# Mutating a minibinder against an SMI1/KNR4 family protein

The target is an SMI1/KNR4 family protein from Actinomycetes.

Target sequence: MYINNNSILGGPVMVADVAEVLESFREFEEPRDGLGDNPFKLGCSLSAPASVAEVDACWTGGVPDELRLLWSTSRNSRLFEDVDYGQWGLVLLSPEDAVTRTAEFRSARPDDAAPGDIVIGEFLGDLELLVVAEDGTGVLVVLPLDVRGDWYRAAPTLAAFLLRYRESLGDKYWESGVSPA

Starting binder: DKREALKELLREFKEEGSEEFYEAFEDYKEELGDELTDEDSREFIRAFLHHYRQSAKAFLKELLAMLR

Predicted complex (target, then binder):
């Protein structure tokens, strides 16, 4: 059986892209019953897009296609953010903040960080990071006391991560039965 | 090794935090008695988790400093 990224008939496809999935977060409304066992009041917000010029100025060597889609959709985003205290959720970083955090990550973790790893997000309320891996492993969740081999592989692509994170309503789904990378 | 020892300290910190939560929440329930609502309980949990996660993050930063 063949599955492709686009519908043969021109309608929605089985595989969403980063822009489509990220835009869907704009319409999040917290369920009346809460979000599983998460006690925080959660919300999502996206900013205006980053310009092509901003992304290119920050990332002179170029960026993966998914990161260009990420930033052309929203310069920075806050997904399932605890609106009262900021103790839960994911901040998807702007192009400039991603440069800064990637540099800090490489400096702090020289034995674990690979040269092509890009820090694209920070989890609120802890020191965990969302990283797009250089080696094609996909999207990693970096634990500060764990070596690279013990980090979670949350998804094979950023689009898949965002889709599953949305479906999980901001739970850290990679912790449930997912072995560290 | 040192990394594994620090991870154990963090695990113990989280375990103690769970015990502290249980005690604090029981005291809160006794304080409010029959006036306790579901909304009150959620508010308490949110406030407690806020302070706990701030403390856990601070402790983790101390552990990371010790690792280097």
């Amino acid at each position: 059986m063949y599955i492709n990224n686009n519908s043969i008939l021109g309608g929605p496809v089985m595989v969403a892209d980063v822009a489509e999935v990220l835009e869907s977060f704009r319409e999040f409304e917290e369920p009346r019953d809460g979000l599983g066992d998460n006690p925080f009041k959660l919300g999502c917000s996206l900013s205006a897009p980053a310009s092509v010029a901003e992304v290119d100025a920050c990332w002179t060597g170029g960026v993966p296609d998914e990161l260009r889609l990420l930033w052309s959709t929203s310069r920075n985003s806050r997904l399932f953010e605890d609106v009262d205290y900021g103790q839960w959720g994911l901040v998807l970083l702007s192009p400039e903040d991603a440069v800064t955090r990637t540099a800090e990550f490489r400096s702090a973790r020289p034995d674990d960080a690979a040269p092509g790893d890009i820090v694209i997000g920070e989890f609120l309320g802890d020191l965990e990071l969302l990283v797009v891996a250089e080696d094609g492993t996909g999207v990693l969740v970096v634990l500060p006391l764990d070596v690279r081999g013990d980090w979670y592989r949350a998804a094979p692509t950023l689009a898949a991560f965002l889709l599953r994170y949305r479906e999980s309503l901001g739970d850290k789904y990679w912790e449930s039965g997912v072995s560290p990378a | 090794d040192k990394r594994e020892a620090l991870k154990e300290l963090l695990r113990e910190f989280k375990e103690e935090g769970s015990e502290e939560f249980y005690e604090a929440f029981e005291d809160y329930k006794e304080e409010l008695g029959d006036e306790l609502t579901d909304e009150d309980s959620r508010e308490f949990i949110r406030a407690f988790l806020h302070h706990y996660r701030q403390s856990a993050k601070a402790f983790l930063k101390e552990l990371l400093a010790m690792l280097r």

Every structure here is computed, and each mutation's effect is inferred from those predictions rather than measured.

## Round 1: E8R

Glu8, on the binder's first helix, makes no steady contact with the target. Does E8R damage predicted binding?

It does, and the starting design remains the baseline. Arg8 finds no lasting partner either, so the contacts don't explain the loss.

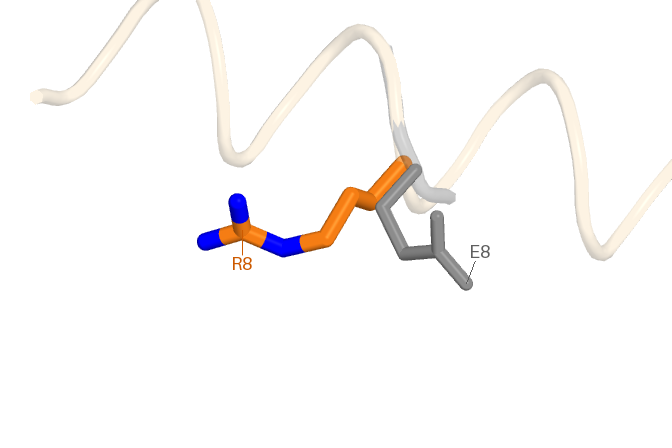
E8R, with no target residue near enough to draw; close-ups show old side chains in gray, new ones in orange and target residues in blue. Each close-up shows one of several predicted models, with close polar atoms joined by dashes; some don't hold up in repeat predictions, and the text doesn't count them.

## Round 2: A47F/L49V

On the binder's second helix, Ala47 grazes the target's Tyr85, while Leu49 rests against its Pro39 and Phe40. Is predicted binding enhanced by A47F/L49V?

No, it is diminished, and we drop both. Phe47 still only grazes Tyr85, and the shorter Val49 reaches Phe40 alone. The binder's Arg46 gains a salt bridge to the target's Asp84 but loses its hydrogen bond to the Pro39 backbone. A looser fit around Pro39 may be the cost.

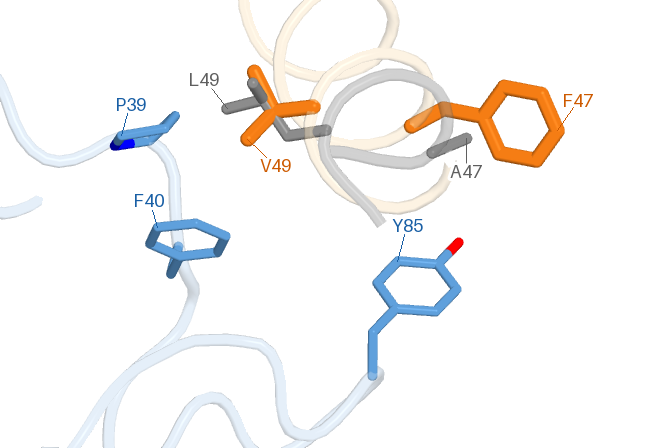
A47F/L49V beside the target's Pro39, Phe40 and Tyr85.

## Round 3: R53K/K57Q

Further along that helix, Arg53 lies against the target's Phe40, Gln87, Trp88 and Gly125, hydrogen-bonds to the Gln87 backbone and pairs with Asp126. Lys57 touches the target's Asp126 and Leu127. With R53K/K57Q, would modelled binding remain the same?

Yes, roughly, so the baseline stands. Lys53 gives up Trp88, the Gln87 bond and the salt bridge. However, both new residues hydrogen-bond to the Gly125 backbone, and Gln57 also bonds to Gln87, which may compensate.

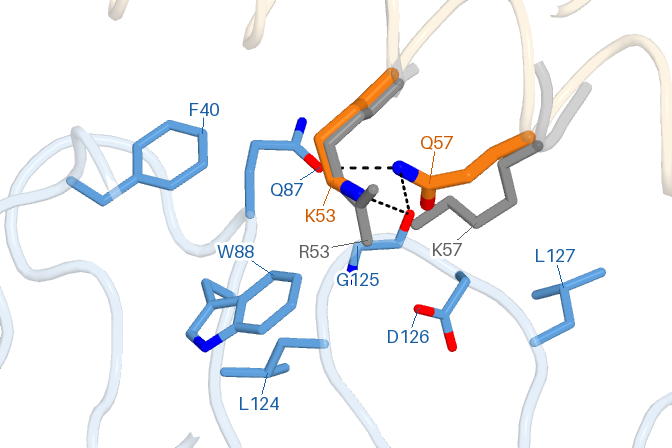
R53K/K57Q with the target's Phe40, Gln87, Trp88, Gly125 and Asp126.

## Round 4: R3Q/L64I

The binder's Arg3, on the first helix, hydrogen-bonds to the target's Leu145 backbone and touches Val147, near the like-charged Arg109. Leu64, on the second, covers the target's Pro144 and Leu145. What happens to predicted binding with R3Q/L64I?

It gets weaker, and neither mutation stays. Gln3 keeps the hydrogen bond but trades Val147 for Leu145, while Ile64 holds only Pro144. The lost packing may outweigh both the relief of charge repulsion and some new contacts elsewhere.

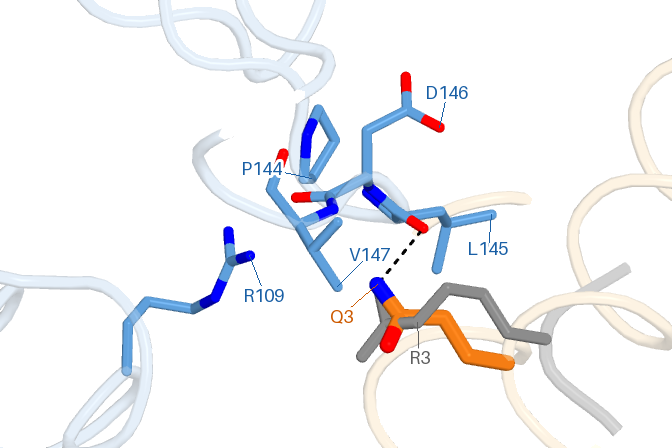
R3Q near the target's Arg109, Leu145 and Val147.

## Round 5: L10F/K61R

Leu10, on the binder's first helix, meets the target's Leu145, and Lys61, on the second, meets its Leu127. Does L10F/K61R weaken or strengthen the modelled association?

It strengthens it, giving us a new baseline. Both residues keep their partners. The binder's Arg53 adds a hydrogen bond to the target's Gly125 backbone, and Lys57 shifts from Leu127 toward Gly125. The larger side chains may cover the two leucines better, though we cannot credit either alone.

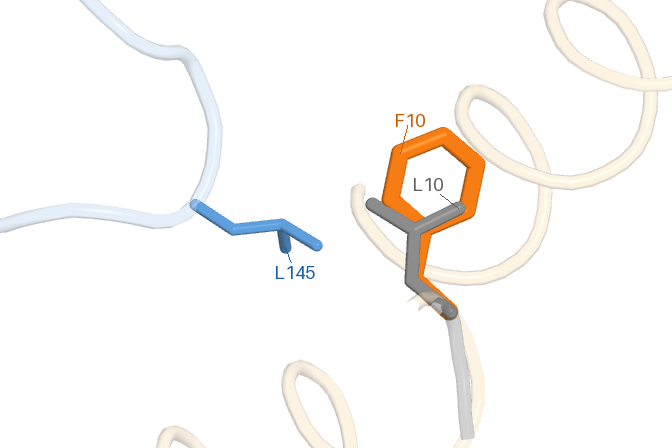
L10F beside the target's Leu145.

## Round 6: L6I/R42L

The binder's Leu6, on the first helix, brushes the target's Leu145. Arg42, on the second, brushes its Asp33, Gly34 and Leu35. Does L6I/R42L harm predicted binding?

It doesn't; binding holds steady, and we keep the baseline. Ile6 remains marginal, and Leu42 settles against the target's Pro39, a natural hydrophobic pairing that brings no net gain here.

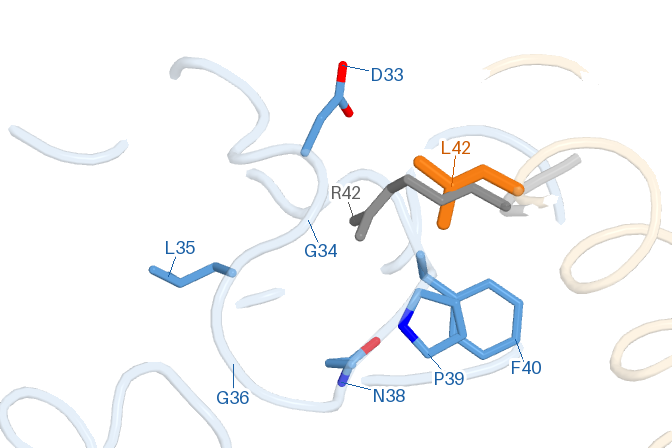
R42L beside the target's loop from Asp33 to Phe40.

## Round 7: R53K

The binder's Arg53 now hydrogen-bonds to the target's Gln87 and Gly125 backbones, touches Trp88 and forms a salt bridge with Asp126, near the like-charged Lys172. Is predicted binding enhanced by R53K alone?

Yes, and this becomes the baseline. Lys53 simply lies against Phe40 and Gln87, while the binder's Lys57 regains Leu127. Losing polar bonds hardly explains a gain. Perhaps the slimmer lysine fits better or feels less repulsion from Lys172, a benefit not evident in round 3, with its different baseline and accompanying mutation.

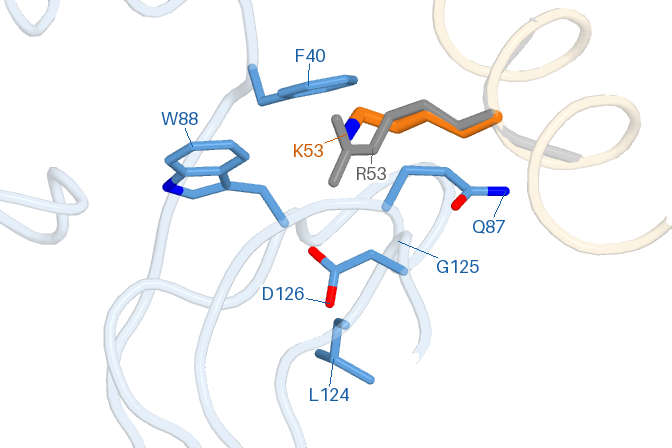
R53K among the target's Phe40, Gln87, Trp88, Gly125 and Asp126.

## Round 8: L36A/F59L

Neither Leu36, in the binder's loop, nor Phe59, on its second helix, steadily touches the target. With L36A/F59L, would modelled binding stay the same?

No, it falls sharply, and we discard the pair. The binder can no longer be placed reliably on the target. Shrinking two hydrophobic side chains may undermine its own core.

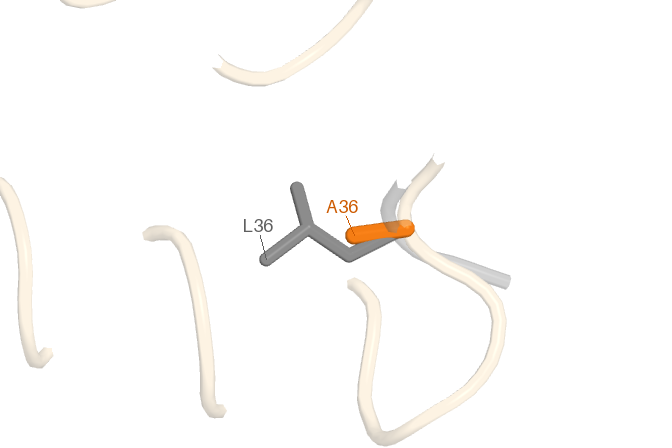
L36A overlaid on the baseline's pose, with no target residue near enough to draw.

## Round 9: R11K

Arg11, on the binder's first helix, has no lasting partner on the target. What happens to predicted binding if we choose R11K?

Very little, so Arg11 stays. Lys11 preserves the charge and only skims the target's Ala181, as we might expect at the interface's edge.

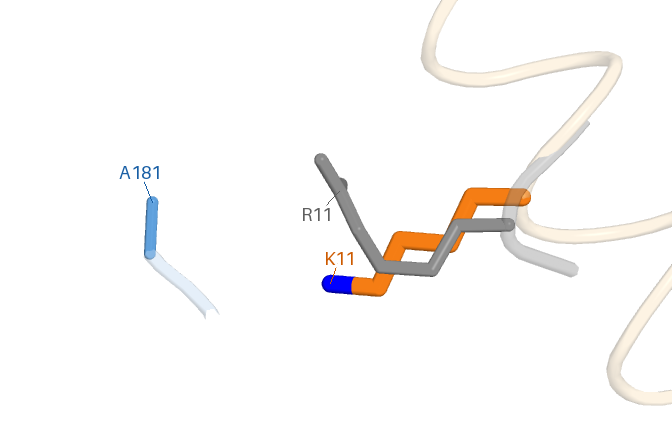
R11K near the target's Ala181.

## Round 10: E26A/K57Q

The binder's Glu26, on the first helix, makes no steady target contact. Lys57 hydrogen-bonds to the target's Gln87 and lies along Gly125, Asp126 and Leu127. Does E26A/K57Q weaken or strengthen the predicted association?

It does neither, and the baseline stands. Ala26 stays clear of the target. Gln57 keeps the Gln87 bond and adds one to the Gly125 backbone, but loses Leu127, while the binder's Gln54 loses its own Gln87 bond. Position 57 apparently manages without a positive charge.

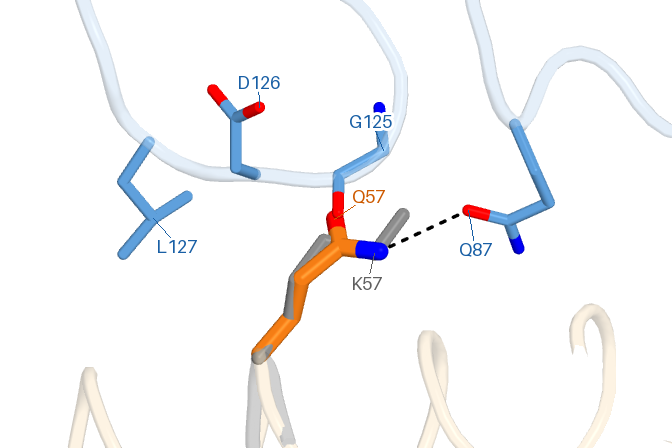
K57Q with the target's Gln87, Gly125, Asp126 and Leu127.

## Round 11: K7Y

Lys7, on the binder's first helix, lies across the target's Leu145 and forms a salt bridge with Asp146. Does K7Y damage modelled binding?

It does, severely, and we keep the lysine. No dependable binding arrangement emerges. Lysine offers a flexible hydrocarbon stem to the leucine and a positive tip to the aspartate, and a bulky, neutral tyrosine probably cannot do both jobs.

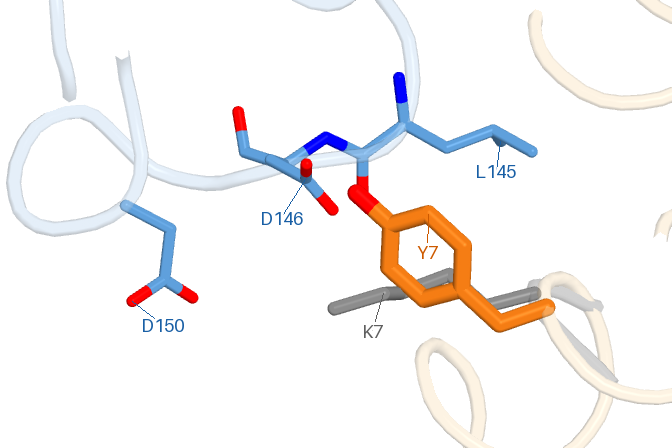
K7Y overlaid on the baseline's pose, near the target's Leu145, Asp146 and Asp150.

## Round 12: K57E/R61K

The binder's Lys57 still bonds to the target's Gln87 and runs along Gly125 to Leu127, where Arg61 also rests. Is predicted binding enhanced by K57E/R61K?

No, it is greatly diminished, and the pair is dropped. Both new residues touch only Leu127. Gln87 loses hydrogen bonds from the binder's positions 54 and 57, though it gains one from the His50 backbone. Since Lys61 served in the starting design and neutral Gln57 was tolerated, repulsion between Glu57 and the target's Asp126 is the likelier cause.

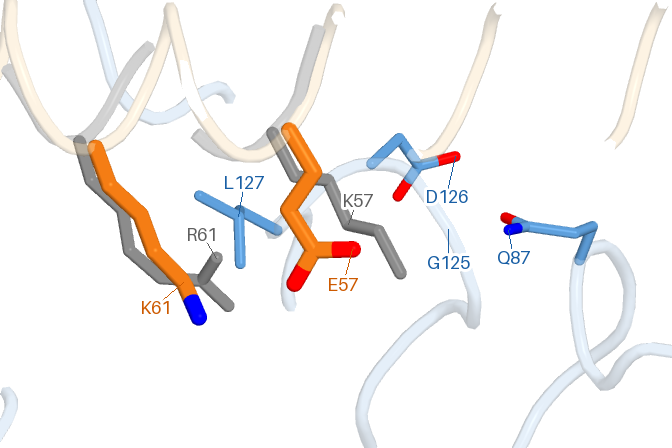
K57E/R61K with the target's Gln87, Gly125, Asp126 and Leu127.

## Round 13: L49I/L64R

The binder's Leu49 sits on the target's Pro39 and Phe40, and Leu64 on its Pro144 and Leu145. If L49I/L64R were the only change, would modelled binding remain the same?

No, it would decrease steeply, so both leucines stay. The binder adopts a different pose. Ile49 meets the target's Gly86, while Arg64 hydrogen-bonds to the Pro144 backbone and presses against the like-charged Arg109. Disturbing two hydrophobic patches at once probably dislodges the helix.

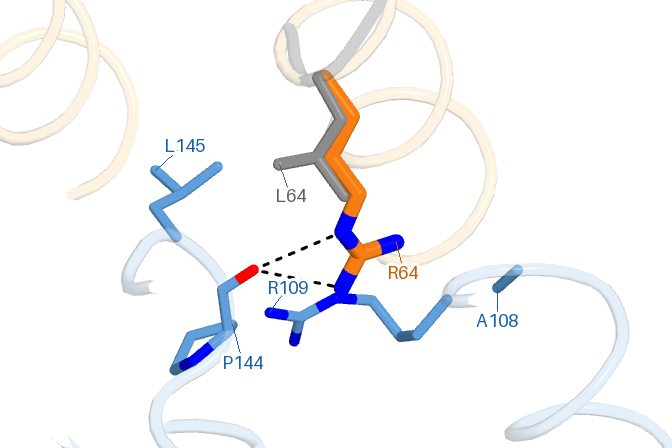
L64R near the target's Arg109, Pro144 and Leu145, with the old binder overlaid on the new pose.

## Round 14: K7Y/R46Q

The binder's Lys7 engages the target's Leu145 and Asp146. Arg46 touches the target's Pro39, Phe40 and Lys41, hydrogen-bonds to the Pro39 backbone and pairs with Asp84. What happens to predicted binding with K7Y/R46Q?

It becomes far weaker, with no trustworthy pose, and we keep the baseline. K7Y did this by itself, so we learn only that Gln46 fails to rescue it.

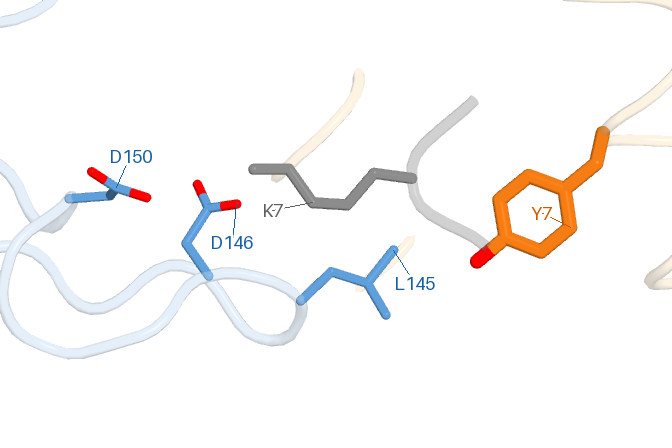
K7Y overlaid on the baseline's pose, beside the target's Leu145, Asp146 and Asp150.

## Round 15: R3P/F10V

The binder's Arg3 bonds to the target's Leu145 backbone and touches Val147, while Phe10 leans on Leu145. Does R3P/F10V weaken or strengthen the computed association?

It weakens it greatly, leaving the binder's placement uncertain, and neither mutation is kept. Proline cannot donate that hydrogen bond, and valine may be too short to reach Leu145.

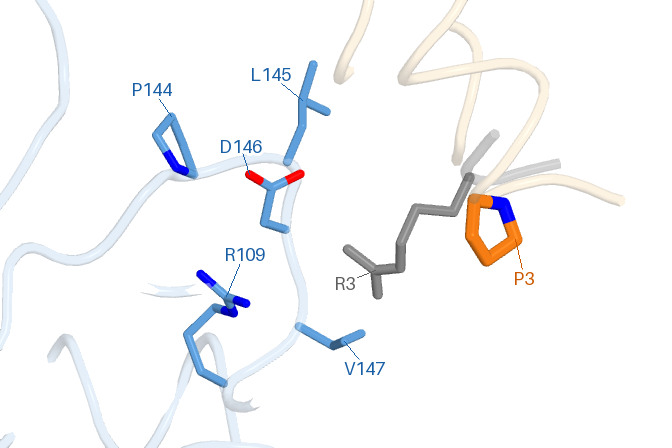
R3P overlaid on the baseline's pose, near the target's Arg109, Leu145 and Val147.

## Round 16: L6S/L60F

The binder's Leu6 just reaches the target's Leu145, whereas Leu60, on the second helix, nestles among Leu127, Pro144 and Leu145. Does L6S/L60F hurt predicted binding?

It does, badly, and the baseline stands. No convincing complex forms. Phenylalanine may overfill the site, or polar serine may loosen the binder's hydrophobic packing.

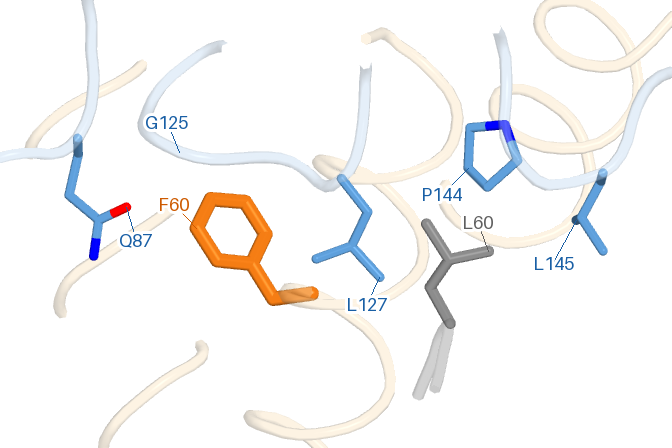
L60F overlaid on the baseline's pose, among the target's Leu127, Pro144 and Leu145.

## Round 17: R42L/M66E

In this baseline, neither Arg42 nor Met66, both on the binder's second helix, holds a steady target contact. Is predicted binding enhanced by R42L/M66E?

Yes, and we carry both forward. Leu42 rests on the target's Pro39, while the binder's Arg46 gives up packing there and gains a salt bridge to Asp33. Glu66 stays clear of the target. That rearrangement may help, but R42L brought no gain alongside L6I in round 6, so the credit belongs to the pair.

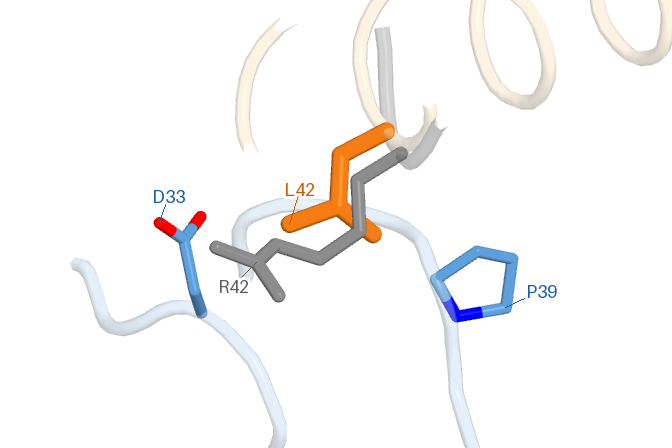
R42L with the target's Asp33 and Pro39.

## Round 18: L6A/A47P

The binder's Leu6 and Ala47 lightly touch the target's Leu145 and Tyr85, respectively. With L6A/A47P, would modelled binding remain the same?

No, it drops steeply, with no reliable pose, and we discard both. Proline probably disrupts the second helix, and alanine may leave a gap where Leu6 supported the fold.

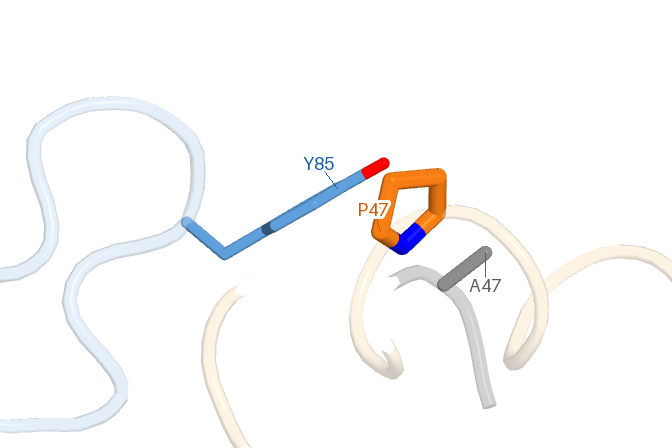
A47P overlaid on the baseline's pose, near the target's Tyr85.

## What this target wants

The best design carries L10F/R42L/R53K/K61R/M66E. It has a confidently modelled interface and is predicted to bind far better than the starting design.

Final binder: DKREALKELFREFKEEGSEEFYEAFEDYKEELGDELTDEDSLEFIRAFLHHYKQSAKAFLRELLAELR

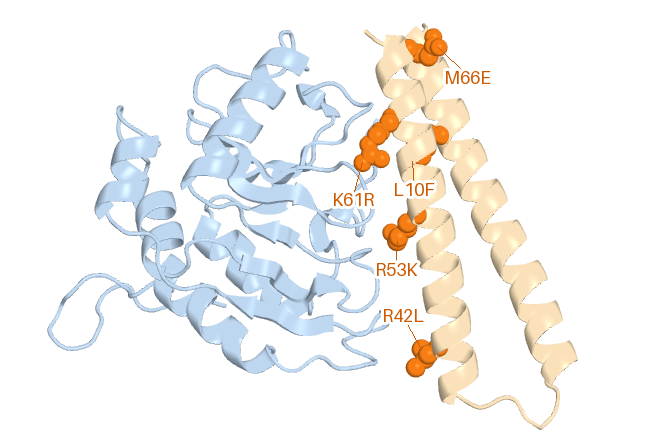
The final complex, with the target in pale blue, the binder in pale orange and the changed side chains as orange spheres.

The predictions favor hydrophobic cover for the target's Leu127, Pro144 and Leu145, supplied by the binder's Phe10, Leu60, Leu63 and Leu64 and the long side chain of Arg61. Beside them, Arg3 bonds to the target's backbone and Lys7 pairs with its Asp146. Lys7 has the clearest support, since replacing it with tyrosine was enough to lose the pose.

At the target's Pro39 and Phe40, the favored design places the aliphatic Leu42, Ile45 and Leu49, with Arg46 reaching Asp33. Around the target's Gln87, it uses hydrogen bonds from His50, Gln54 and Lys57. Lysine is preferred to arginine at binder position 53, and position 57 appears to accept lysine or glutamine.

With the caution that most mutations came in pairs, the predictions argue against an acid at binder position 57, aromatic bulk at 7 or 60, and replacing the leucines at 49 and 64. They also discourage prolines in the helices and shrinking hydrophobic residues that may hold the binder together, even those that scarcely meet the target.